Tuning an antibody against a bacterial B12-binding domain

The surface this antibody covers runs along a helix, through an acidic turn and into the next helix, and takes in the nearby tail of the target chain. The target is a bacterial B12-binding domain-containing protein, possibly just one domain of it, and the binder is an Fv, a pair of heavy-chain and light-chain variable domains. All structures here are models, and the effects on binding are computed estimates that no experiment has checked.

Target sequence: MADFGGMQDAFVHCDQDKLVGLVNAALSEDTPAIDILNQGLIAGMDIVGEKMDNGDMFIPEVLMSARAMEAYVKF

Starting antibody: VH: QVQLQQSGAELVRPGTSVKVSCKASGYTFTDYLMEWIKQRPGQGLEWIGVIDPLFGYTNYNEKFRVKATLTADKSSSTAYMQLSSLTSDDSAVYFCARSGFRYWGQGTLVTVSA VL: DIVMTQAAPSVPVTPGESVSISCRSSKSVEEEDGINILFWFLQRPGQSPQVLIYRISNRASGVPDRFSGSGSGTAFTLRISRVEAEDVGVYYCMQLVESPITFGSGTRLEIK

Predicted structure:
């Protein structure tokens, strides 16, 4: 039901609107918030961090991904 | 069996504060967000805000940002909403609801009377 | 803020007949590639709201199949076939697309 893979992908591409939409969809389906956090948001941050470690992303792009975490908290 | 049990009705004077509680049972309290909703008589529903009981993060409807303060106590599995500087406009039934909106408390009537 | 409009404050119905309740949003709730987060609630007299429909057309657990939801973009409909006495109450739509969460003004279903 919850699209955790889509949340992780939205992190990698810094797509805040898509991330918020997927988080709200998961919440509307009675998905535990802890699952959204761990499997969607934190897992997405791990992917972003791995790519930064491999030189795939610049610091501004990592900061944009961190702002998606703030969008989860707002809900 | 999920249950949200709210504190009883309050009759209070203008300018004071009130704290409404919402005790959760039947699930892991910190796994879900807790929503708060206002319903004035003859009027519809207004979203007040939400709290993440695991971390204490909150997000408020700007209309209520000064009026309401949401907190949670993990040890008692209880969410709280405090309303400050009460006026007659704050007279309403207040609900807590678990994220997903499948489970609601029974509502707490707050009456602000001079 | 997204404004949710329920144009009819009340709808009278004869038991056994069907009724439709409308809800419109001031902004499309489909902006995320077909992700539509529109709920319908029923609040019976003296009770807390109860979710009937989530994400436009999905019935919540225990909701009879005579309740159905439809719509897209900015226009949404709750249809109740074979209305029963227990269906009396106020029906609200709600969006969970963006903060703040907002509800429609409500439509009261009344038995004639």
């Amino acid at each position: 039901m919850a699209d955790f893979g889509g949340m992780q992908d939205a992190f990698v591409h810094c797509d805040q609107d898509k991330l918020v939409g997927l988080v709200n969809a998961a919440l509307s389906e009675d998905t535990p918030a802890i699952d959204i956090l761990n499997q969607g948001l934190i897992a997405g941050m791990d992917i972003v961090g791995e790519k930064m470690d491999n030189g795939d992303m610049f610091i501004p792009e990592v900061l944009m991904s961190a702002r998606a975490m703030e969008a989860y908290v707002k809900f | 069996q999920v249950q949200l049990q709210q504190s009883g009705a309050e009759l209070v004077r203008p300018g004071t504060s009130v704290k409404v509680s919402c005790k959760a049972s039947g699930y892991t309290f910190t796994d879900y967000l807790m929503e708060w909703i206002k319903q004035r008589p003859g009027q519809g529903l207004e979203w007040i805000g939400v709290i993440d009981p695991l971390f204490g993060y909150t997000n408020y409807n700007e209309k209520f940002r000064v009026k309401a303060t949401l907190t949670a106590d993990k040890s008692s599995s209880t969410a709280y909403m405090q309303l400050s500087s009460l006026t007659s406009d704050d007279s309403a039934v207040y609900f807590c609801a678990r994220s997903g909106f499948r489970y609601w408390g029974q509502g707490t009537l707050v009456t602000v009377s001079a | 803020d997204i404004v949710m409009t329920q144009a009819a404050p009340s709808v009278p119905v004869t038991p056994g007949e069907s009724v439709s309740i409308s809800c419109r949003s001031s902004k499309s709730v489909e902006e995320e590639d077909g992700i539509n987060i529109l709920f319908w609630f029923l609040q019976r007299p003296g009770q807390s709201p109860q979710v009937l429909i989530y994400r436009i057309s999905n019935r919540a657990s225990g909701v009879p199949d005579r309740f159905s939801g439809s719509g897209s973009g900015t226009a949404f409909t709750l249809r109740i076939s074979r209305v029963e006495a227990e269906d009396v109450g106020v029906y609200y739509c709600m969006q969970l697309v963006e903060s703040p969460i907002t509800f429609g003004s409500g439509t009261r279903l009344e038995i004639k």

Residues are numbered sequentially along each chain, not by an antibody numbering scheme. Each design modifies the best design so far, initially the starting antibody, and is compared with it.

The first design changes light-chain aspartate 33 to glutamate, at a CDR-L1 position with no consistent target contact. Predicted affinity falls sharply, and the model cannot place the antibody reliably. The contacts do not explain why one extra methylene costs so much.

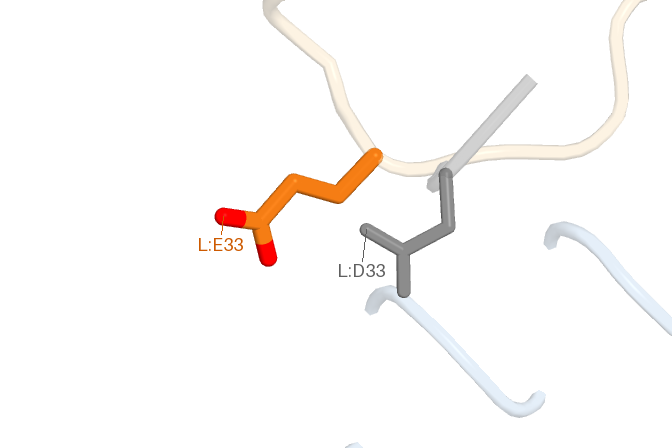
Light-chain aspartate 33 to glutamate on the earlier pose, with the old side chain gray and the new one orange; target residues, blue in these close-ups, are too distant to appear. Throughout, dashed lines are the polar contacts of just the one model drawn; the description keeps to bonds found in a majority of the models.

Next comes heavy-chain serine 99 to glutamate, in CDR-H3, where the serine grazes target Leu27 and Asp30. This is predicted to destabilize the complex severely, leaving no dependable pose. A longer, negative side chain plausibly fits badly between a hydrophobic residue and another acid.

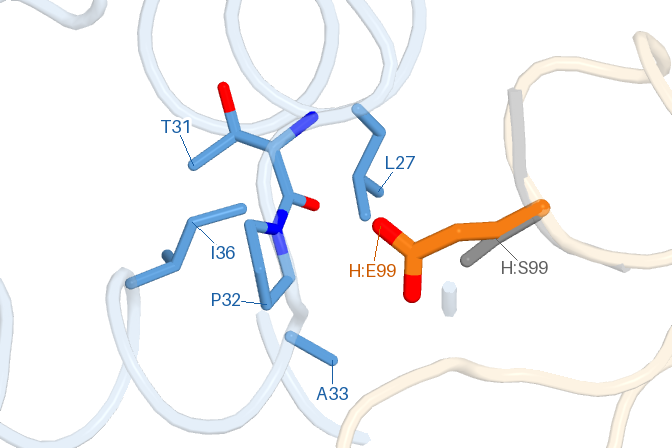
Heavy-chain serine 99 to glutamate on the earlier pose, with target Leu27, Thr31, Pro32, Ala33 and Ile36.

Three light-chain substitutions arrive together: glutamate 30 to aspartate, isoleucine 35 to glycine and valine 97 to leucine. The glutamate has no steady contact, the isoleucine rests on target Leu22, and the valine brushes target Val20 and Asn24. Predicted affinity falls. The antibody shifts, light-chain Gly35 loses the packing, and light-chain Leu97 gains a backbone hydrogen bond to target Asn24. No single substitution can be blamed.

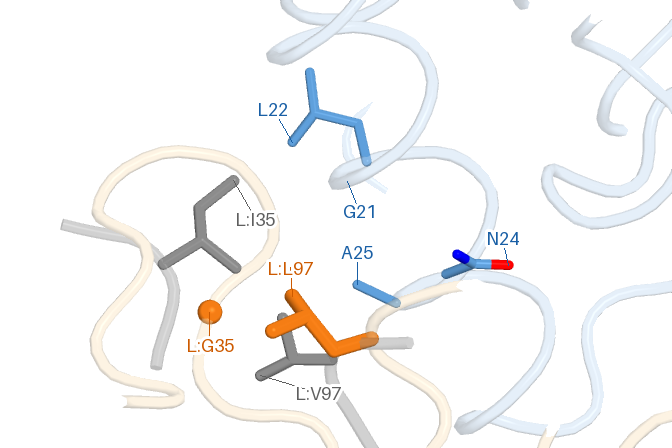
Light-chain isoleucine 35 to glycine and valine 97 to leucine, with target Gly21, Leu22, Asn24 and Ala25.

Light-chain arginine 55 to valine alters a CDR-L2 residue that lies against target Glu29 and forms a salt bridge with it. A large drop in predicted affinity follows, and the pose becomes uncertain. Valine has neither the reach nor the positive charge to pair with glutamate, which probably accounts for the loss.

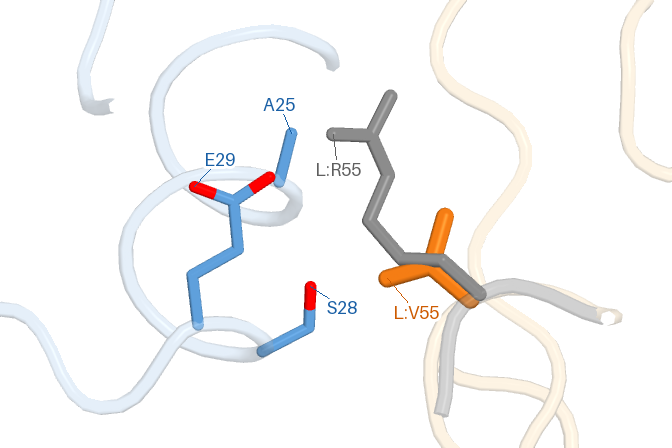
Light-chain arginine 55 to valine on the earlier pose, with target Ala25, Ser28 and Glu29.

In CDR-H2, heavy-chain tyrosine 57 to glycine removes a ring that packs against target Val73. The substitution is predicted to stabilize the complex, and this becomes the best design so far. The glycine makes no lasting contact, so the benefit seems indirect: the ring may have crowded the target's tail, or glycine may let the loop relax.

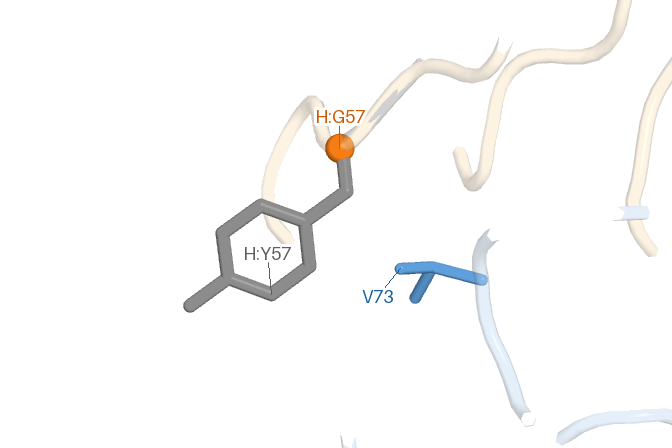
Heavy-chain tyrosine 57 to glycine, with target Val73.

With that glycine in place, the next design combines heavy-chain aspartate 31 to serine, heavy-chain tyrosine 32 to phenylalanine and light-chain aspartate 33 to glutamate. Heavy-chain Asp31 hydrogen bonds backbone to backbone with target Ala33 and Ile34 and packs on the latter. The tyrosine sits on target Pro32, while the light-chain aspartate only skims target Lys18. Predicted affinity plunges, with no reliable pose. Disturbing CDR-H1 is a plausible cause, but the light-chain substitution has already had this effect alone.

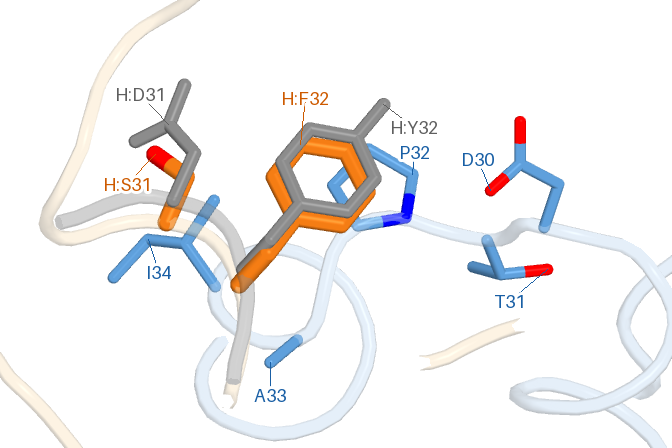
Heavy-chain aspartate 31 to serine and tyrosine 32 to phenylalanine on the earlier pose, with target Asp30 through Ile34.

Light-chain aspartate 33 to glutamate is now paired with light-chain glutamate 98 to glycine. The aspartate skims target Lys18, and the glutamate has no regular partner. Predicted affinity is essentially unchanged, so neither substitution is kept. The contacts stay much the same too. Light-chain Glu33 appears tolerable in this setting, a reminder that a substitution's effect can depend on the rest of the antibody.

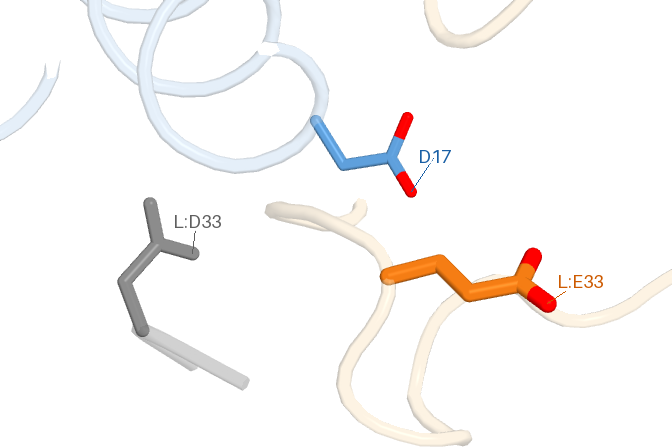
Light-chain aspartate 33 to glutamate, with the earlier antibody laid onto the new pose and target Asp17 shown.

Heavy-chain tyrosine 32 to tryptophan enlarges the ring that sits on target Pro32. The complex is predicted to be strongly destabilized, and the model finds no convincing placement. Aromatic rings often stack well on proline, but this site seems to need the particular shape and chemistry of tyrosine.

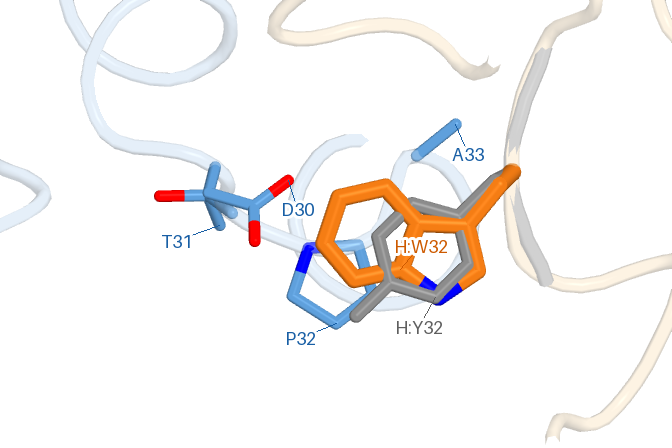
Heavy-chain tyrosine 32 to tryptophan on the earlier pose, with target Asp30 through Ala33.

Another design makes two heavy-chain substitutions, aspartate 31 to lysine and serine 99 to histidine. The aspartate holds the backbone of target Ala33 and Ile34, and the serine lightly touches target Leu27 and Asp30. Predicted affinity goes down. Yet the lysine preserves the old contacts, and the histidine packs on target Leu27 and hydrogen bonds to the backbone of target Thr31. The contacts leave the decline unexplained.

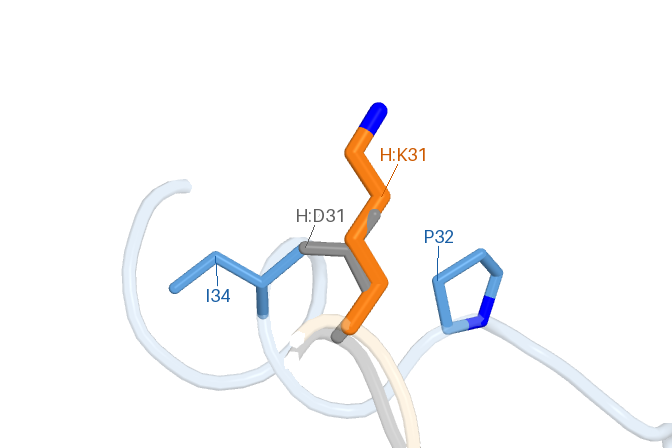
Heavy-chain aspartate 31 to lysine, with target Pro32 and Ile34.

Heavy-chain glutamate 35 to lysine comes with light-chain aspartate 33 to glutamate and light-chain leucine 96 to tyrosine. The heavy-chain glutamate has no steady contact, the aspartate grazes target Lys18, and the leucine packs on target Asn24. Predicted affinity rises, and all three carry forward in the new best design so far.

Heavy-chain Lys35 and light-chain Tyr96 both hydrogen bond to the backbone of target Phe75, and the tyrosine packs on target Asn24, Leu27 and Phe75. Heavy-chain Trp47 and light-chain Ile101 also close around that phenylalanine, and heavy-chain Asp52 meets target Val73. Light-chain Glu33 settles against target Lys18, though light-chain Arg55 loses its packing on target Glu29. Phe75 ends the modeled target chain, so swapping an acid for a lysine may suit its terminal carboxylate, but the three effects cannot be separated.

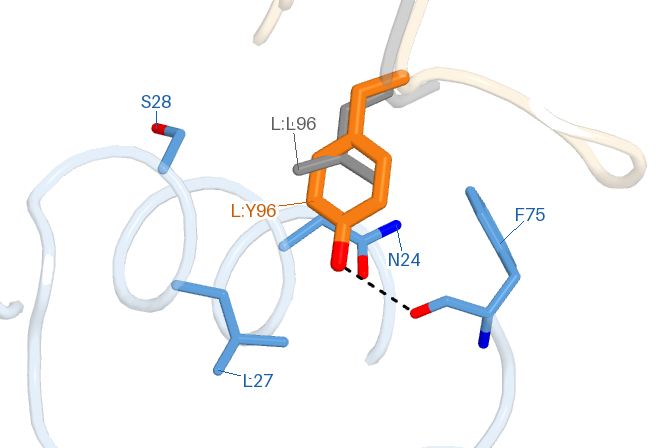
Light-chain leucine 96 to tyrosine, with target Asn24, Leu27, Ser28 and Phe75.

Two light-chain substitutions follow, phenylalanine 39 to tyrosine and serine 99 to methionine. The old residues pack on target Ser28 and Phe75, respectively. These are predicted to destabilize the complex substantially. The tyrosine keeps its contact, but the methionine only brushes target Lys74 and the pose shifts. Target Phe75 loses its hydrogen bonds to heavy-chain Lys35 and light-chain Tyr96 and its packing with heavy-chain Trp47, suggesting that added bulk dislodges the tail.

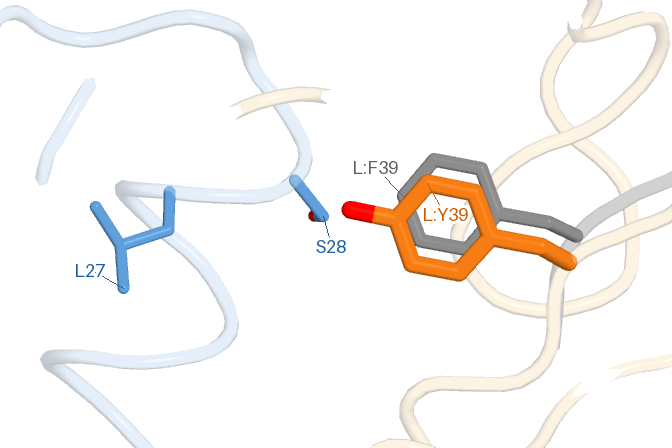
Light-chain phenylalanine 39 to tyrosine, with target Leu27 and Ser28.

Heavy-chain aspartate 31 to glutamate, at the backbone contact with target Ala33 and Ile34, joins light-chain tyrosine 54 to methionine, a framework position resting on target Glu29. Predicted affinity falls a long way. The glutamate retains the old contacts, while the methionine leaves target Glu29 and barely reaches Ser28. Heavy-chain Leu33 gains target Leu27, and heavy-chain Asp52 loses target Val73. Losing the tyrosine's broad face is a likely contributor, though it is not tested alone.

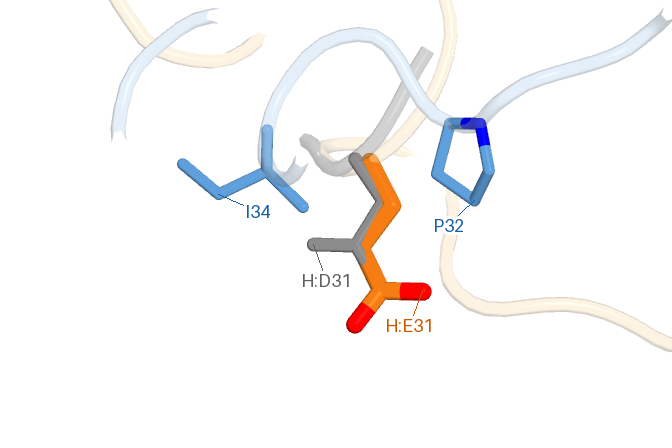
Heavy-chain aspartate 31 to glutamate, with target Pro32 and Ile34.

The next pair is heavy-chain tyrosine 32 to leucine and light-chain glutamate 33 to aspartate, replacing residues that pack on target Pro32 and Lys18. The predicted loss of affinity is large, and no trustworthy pose emerges. Either substitution could contribute, but phenylalanine, tryptophan and leucine at heavy-chain position 32 have now all coincided with a lost pose.

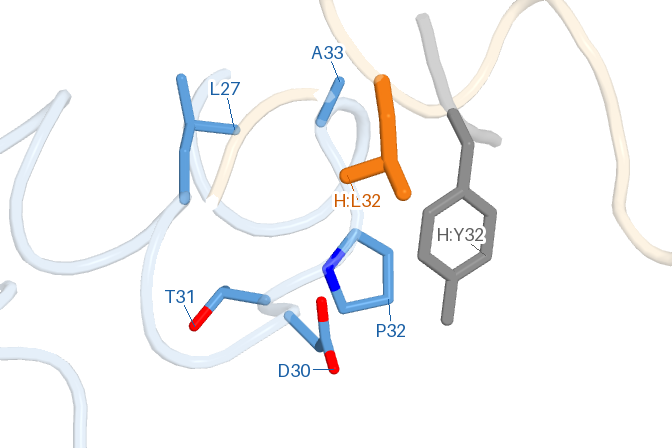
Heavy-chain tyrosine 32 to leucine, with target Leu27 and Asp30 through Ala33.

On the heavy chain, lysine 35 to tyrosine is combined with asparagine 59 to glycine. The lysine hydrogen bonds to the backbone of target Phe75, and the asparagine does the same at target Val73 while packing on Lys74. The pair is predicted to destabilize the complex greatly. The tyrosine just grazes target Leu27, and the glycine has no steady contact. Other packing on target Val73 and Phe75 disappears, despite gains at Leu27 and Glu29. The tail has probably lost its polar anchors.

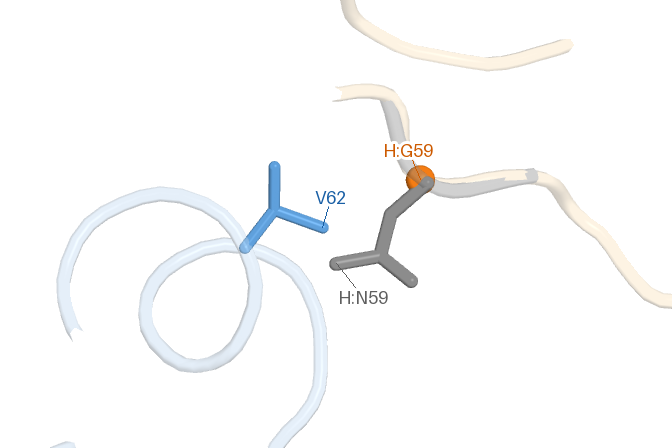
Heavy-chain asparagine 59 to glycine, with the earlier antibody laid onto the new pose and target Val62 shown.

Heavy-chain leucine 33 to valine is tried with light-chain isoleucine 35 to tyrosine. The leucine spans target Ala33 and Tyr72, and the isoleucine lies on target Gly21 and Leu22. Predicted affinity drops steeply. The valine keeps only target Tyr72, which gains a hydrogen bond from heavy-chain Asp52, while the new tyrosine adds target Ala25 to the old contacts. The shorter valine may leave a gap, or the ring may crowd the helix.

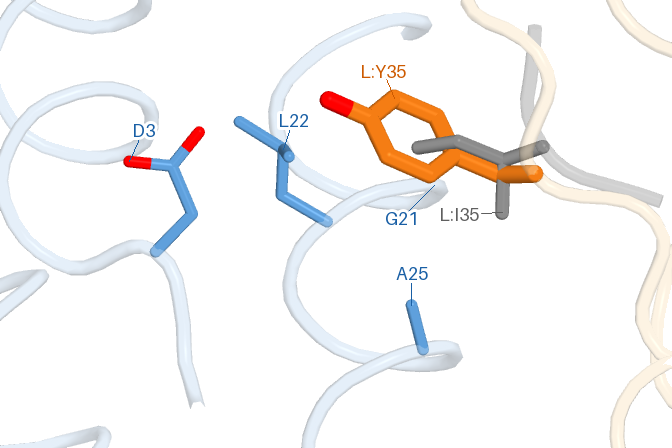
Light-chain isoleucine 35 to tyrosine, with target Asp3, Gly21, Leu22 and Ala25.

Heavy-chain asparagine 59 to glutamine comes with light-chain glutamate 33 to lysine and glutamate 98 to methionine. The asparagine holds target Val73 and Lys74, while the glutamates pack on target Lys18 and graze target Phe75, respectively. The result is a large fall in predicted affinity. The glutamine still touches target Lys74 but loses the hydrogen bond, the lysine moves to target Asp17, and the methionine finds no partner. Light-chain Tyr96 trades its bond to target Phe75 for one to Asn24, and other packing on the tail is lost, again suggesting a loosened grip.

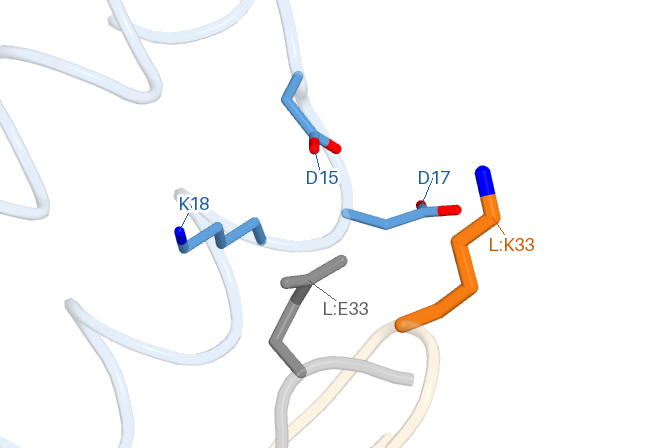
Light-chain glutamate 33 to lysine, with target Asp15, Asp17 and Lys18.

Light-chain isoleucine 35 to glycine is paired with light-chain tyrosine 96 to leucine. The isoleucine covers target Gly21 and Leu22, and the tyrosine touches target Asn24, Leu27 and Phe75, hydrogen bonding to the last. Predicted affinity rises, and both are kept. The glycine has no steady contact, the restored leucine makes a backbone hydrogen bond to target Asn24, and heavy-chain packing on target Val73 and Leu37 is lost. These contacts do not explain the gain. Less bulk may ease the fit, although the same glycine appeared in an earlier design with lower predicted affinity.

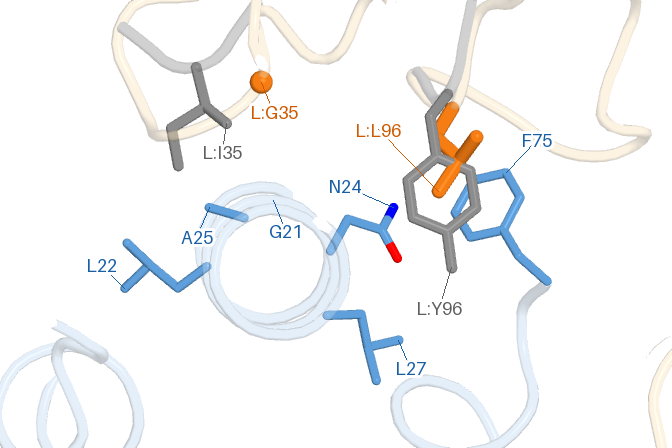
Light-chain tyrosine 96 to leucine and isoleucine 35 to glycine, with target Gly21, Leu22, Asn24, Ala25, Leu27 and Phe75.

That design is the best overall, with a confidently modeled interface and much higher predicted affinity than the start. It carries heavy-chain Lys35 and Gly57 and light-chain Glu33 and Gly35.

Final antibody: VH: QVQLQQSGAELVRPGTSVKVSCKASGYTFTDYLMKWIKQRPGQGLEWIGVIDPLFGGTNYNEKFRVKATLTADKSSSTAYMQLSSLTSDDSAVYFCARSGFRYWGQGTLVTVSA VL: DIVMTQAAPSVPVTPGESVSISCRSSKSVEEEEGGNILFWFLQRPGQSPQVLIYRISNRASGVPDRFSGSGSGTAFTLRISRVEAEDVGVYYCMQLVESPITFGSGTRLEIK

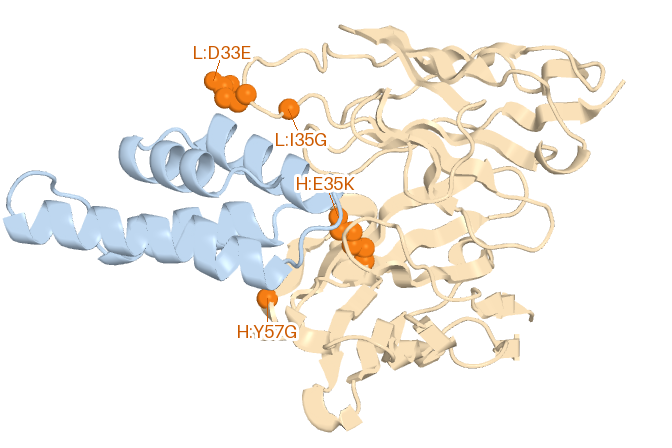
The final complex, with the target pale blue, the antibody pale orange and side chains that differ from the start as orange spheres.

The predictions favor positive charge facing the target's acidic turn: light-chain Arg55 pairs with target Glu29, and heavy-chain Arg98, never varied, with target Asp30. Nearby, they favor tyrosine at heavy-chain 32 over target Pro32 and a small, neutral residue at heavy-chain 99. The best design also retains heavy-chain Asp31 against the backbone of target Ala33 and Ile34, heavy-chain Leu33 between target Ala33 and Tyr72, and light-chain Phe39 and Tyr54 on target Ser28 and Glu29.

At the target's tail, the models prefer hydrogen-bonding side chains, heavy-chain Lys35 and Asn59, with heavy-chain Trp47 and Val50 and light-chain Ser99 and Ile101 enclosing target Phe75. That arrangement could differ if the natural protein continues beyond this residue.

The predictions argue against removing those charged and polar anchors, or adding bulk simply to gain contacts. Glycine is favored at heavy-chain 57 and, alongside light-chain Leu96, at light-chain 35, even though neither glycine makes a steady contact with the target.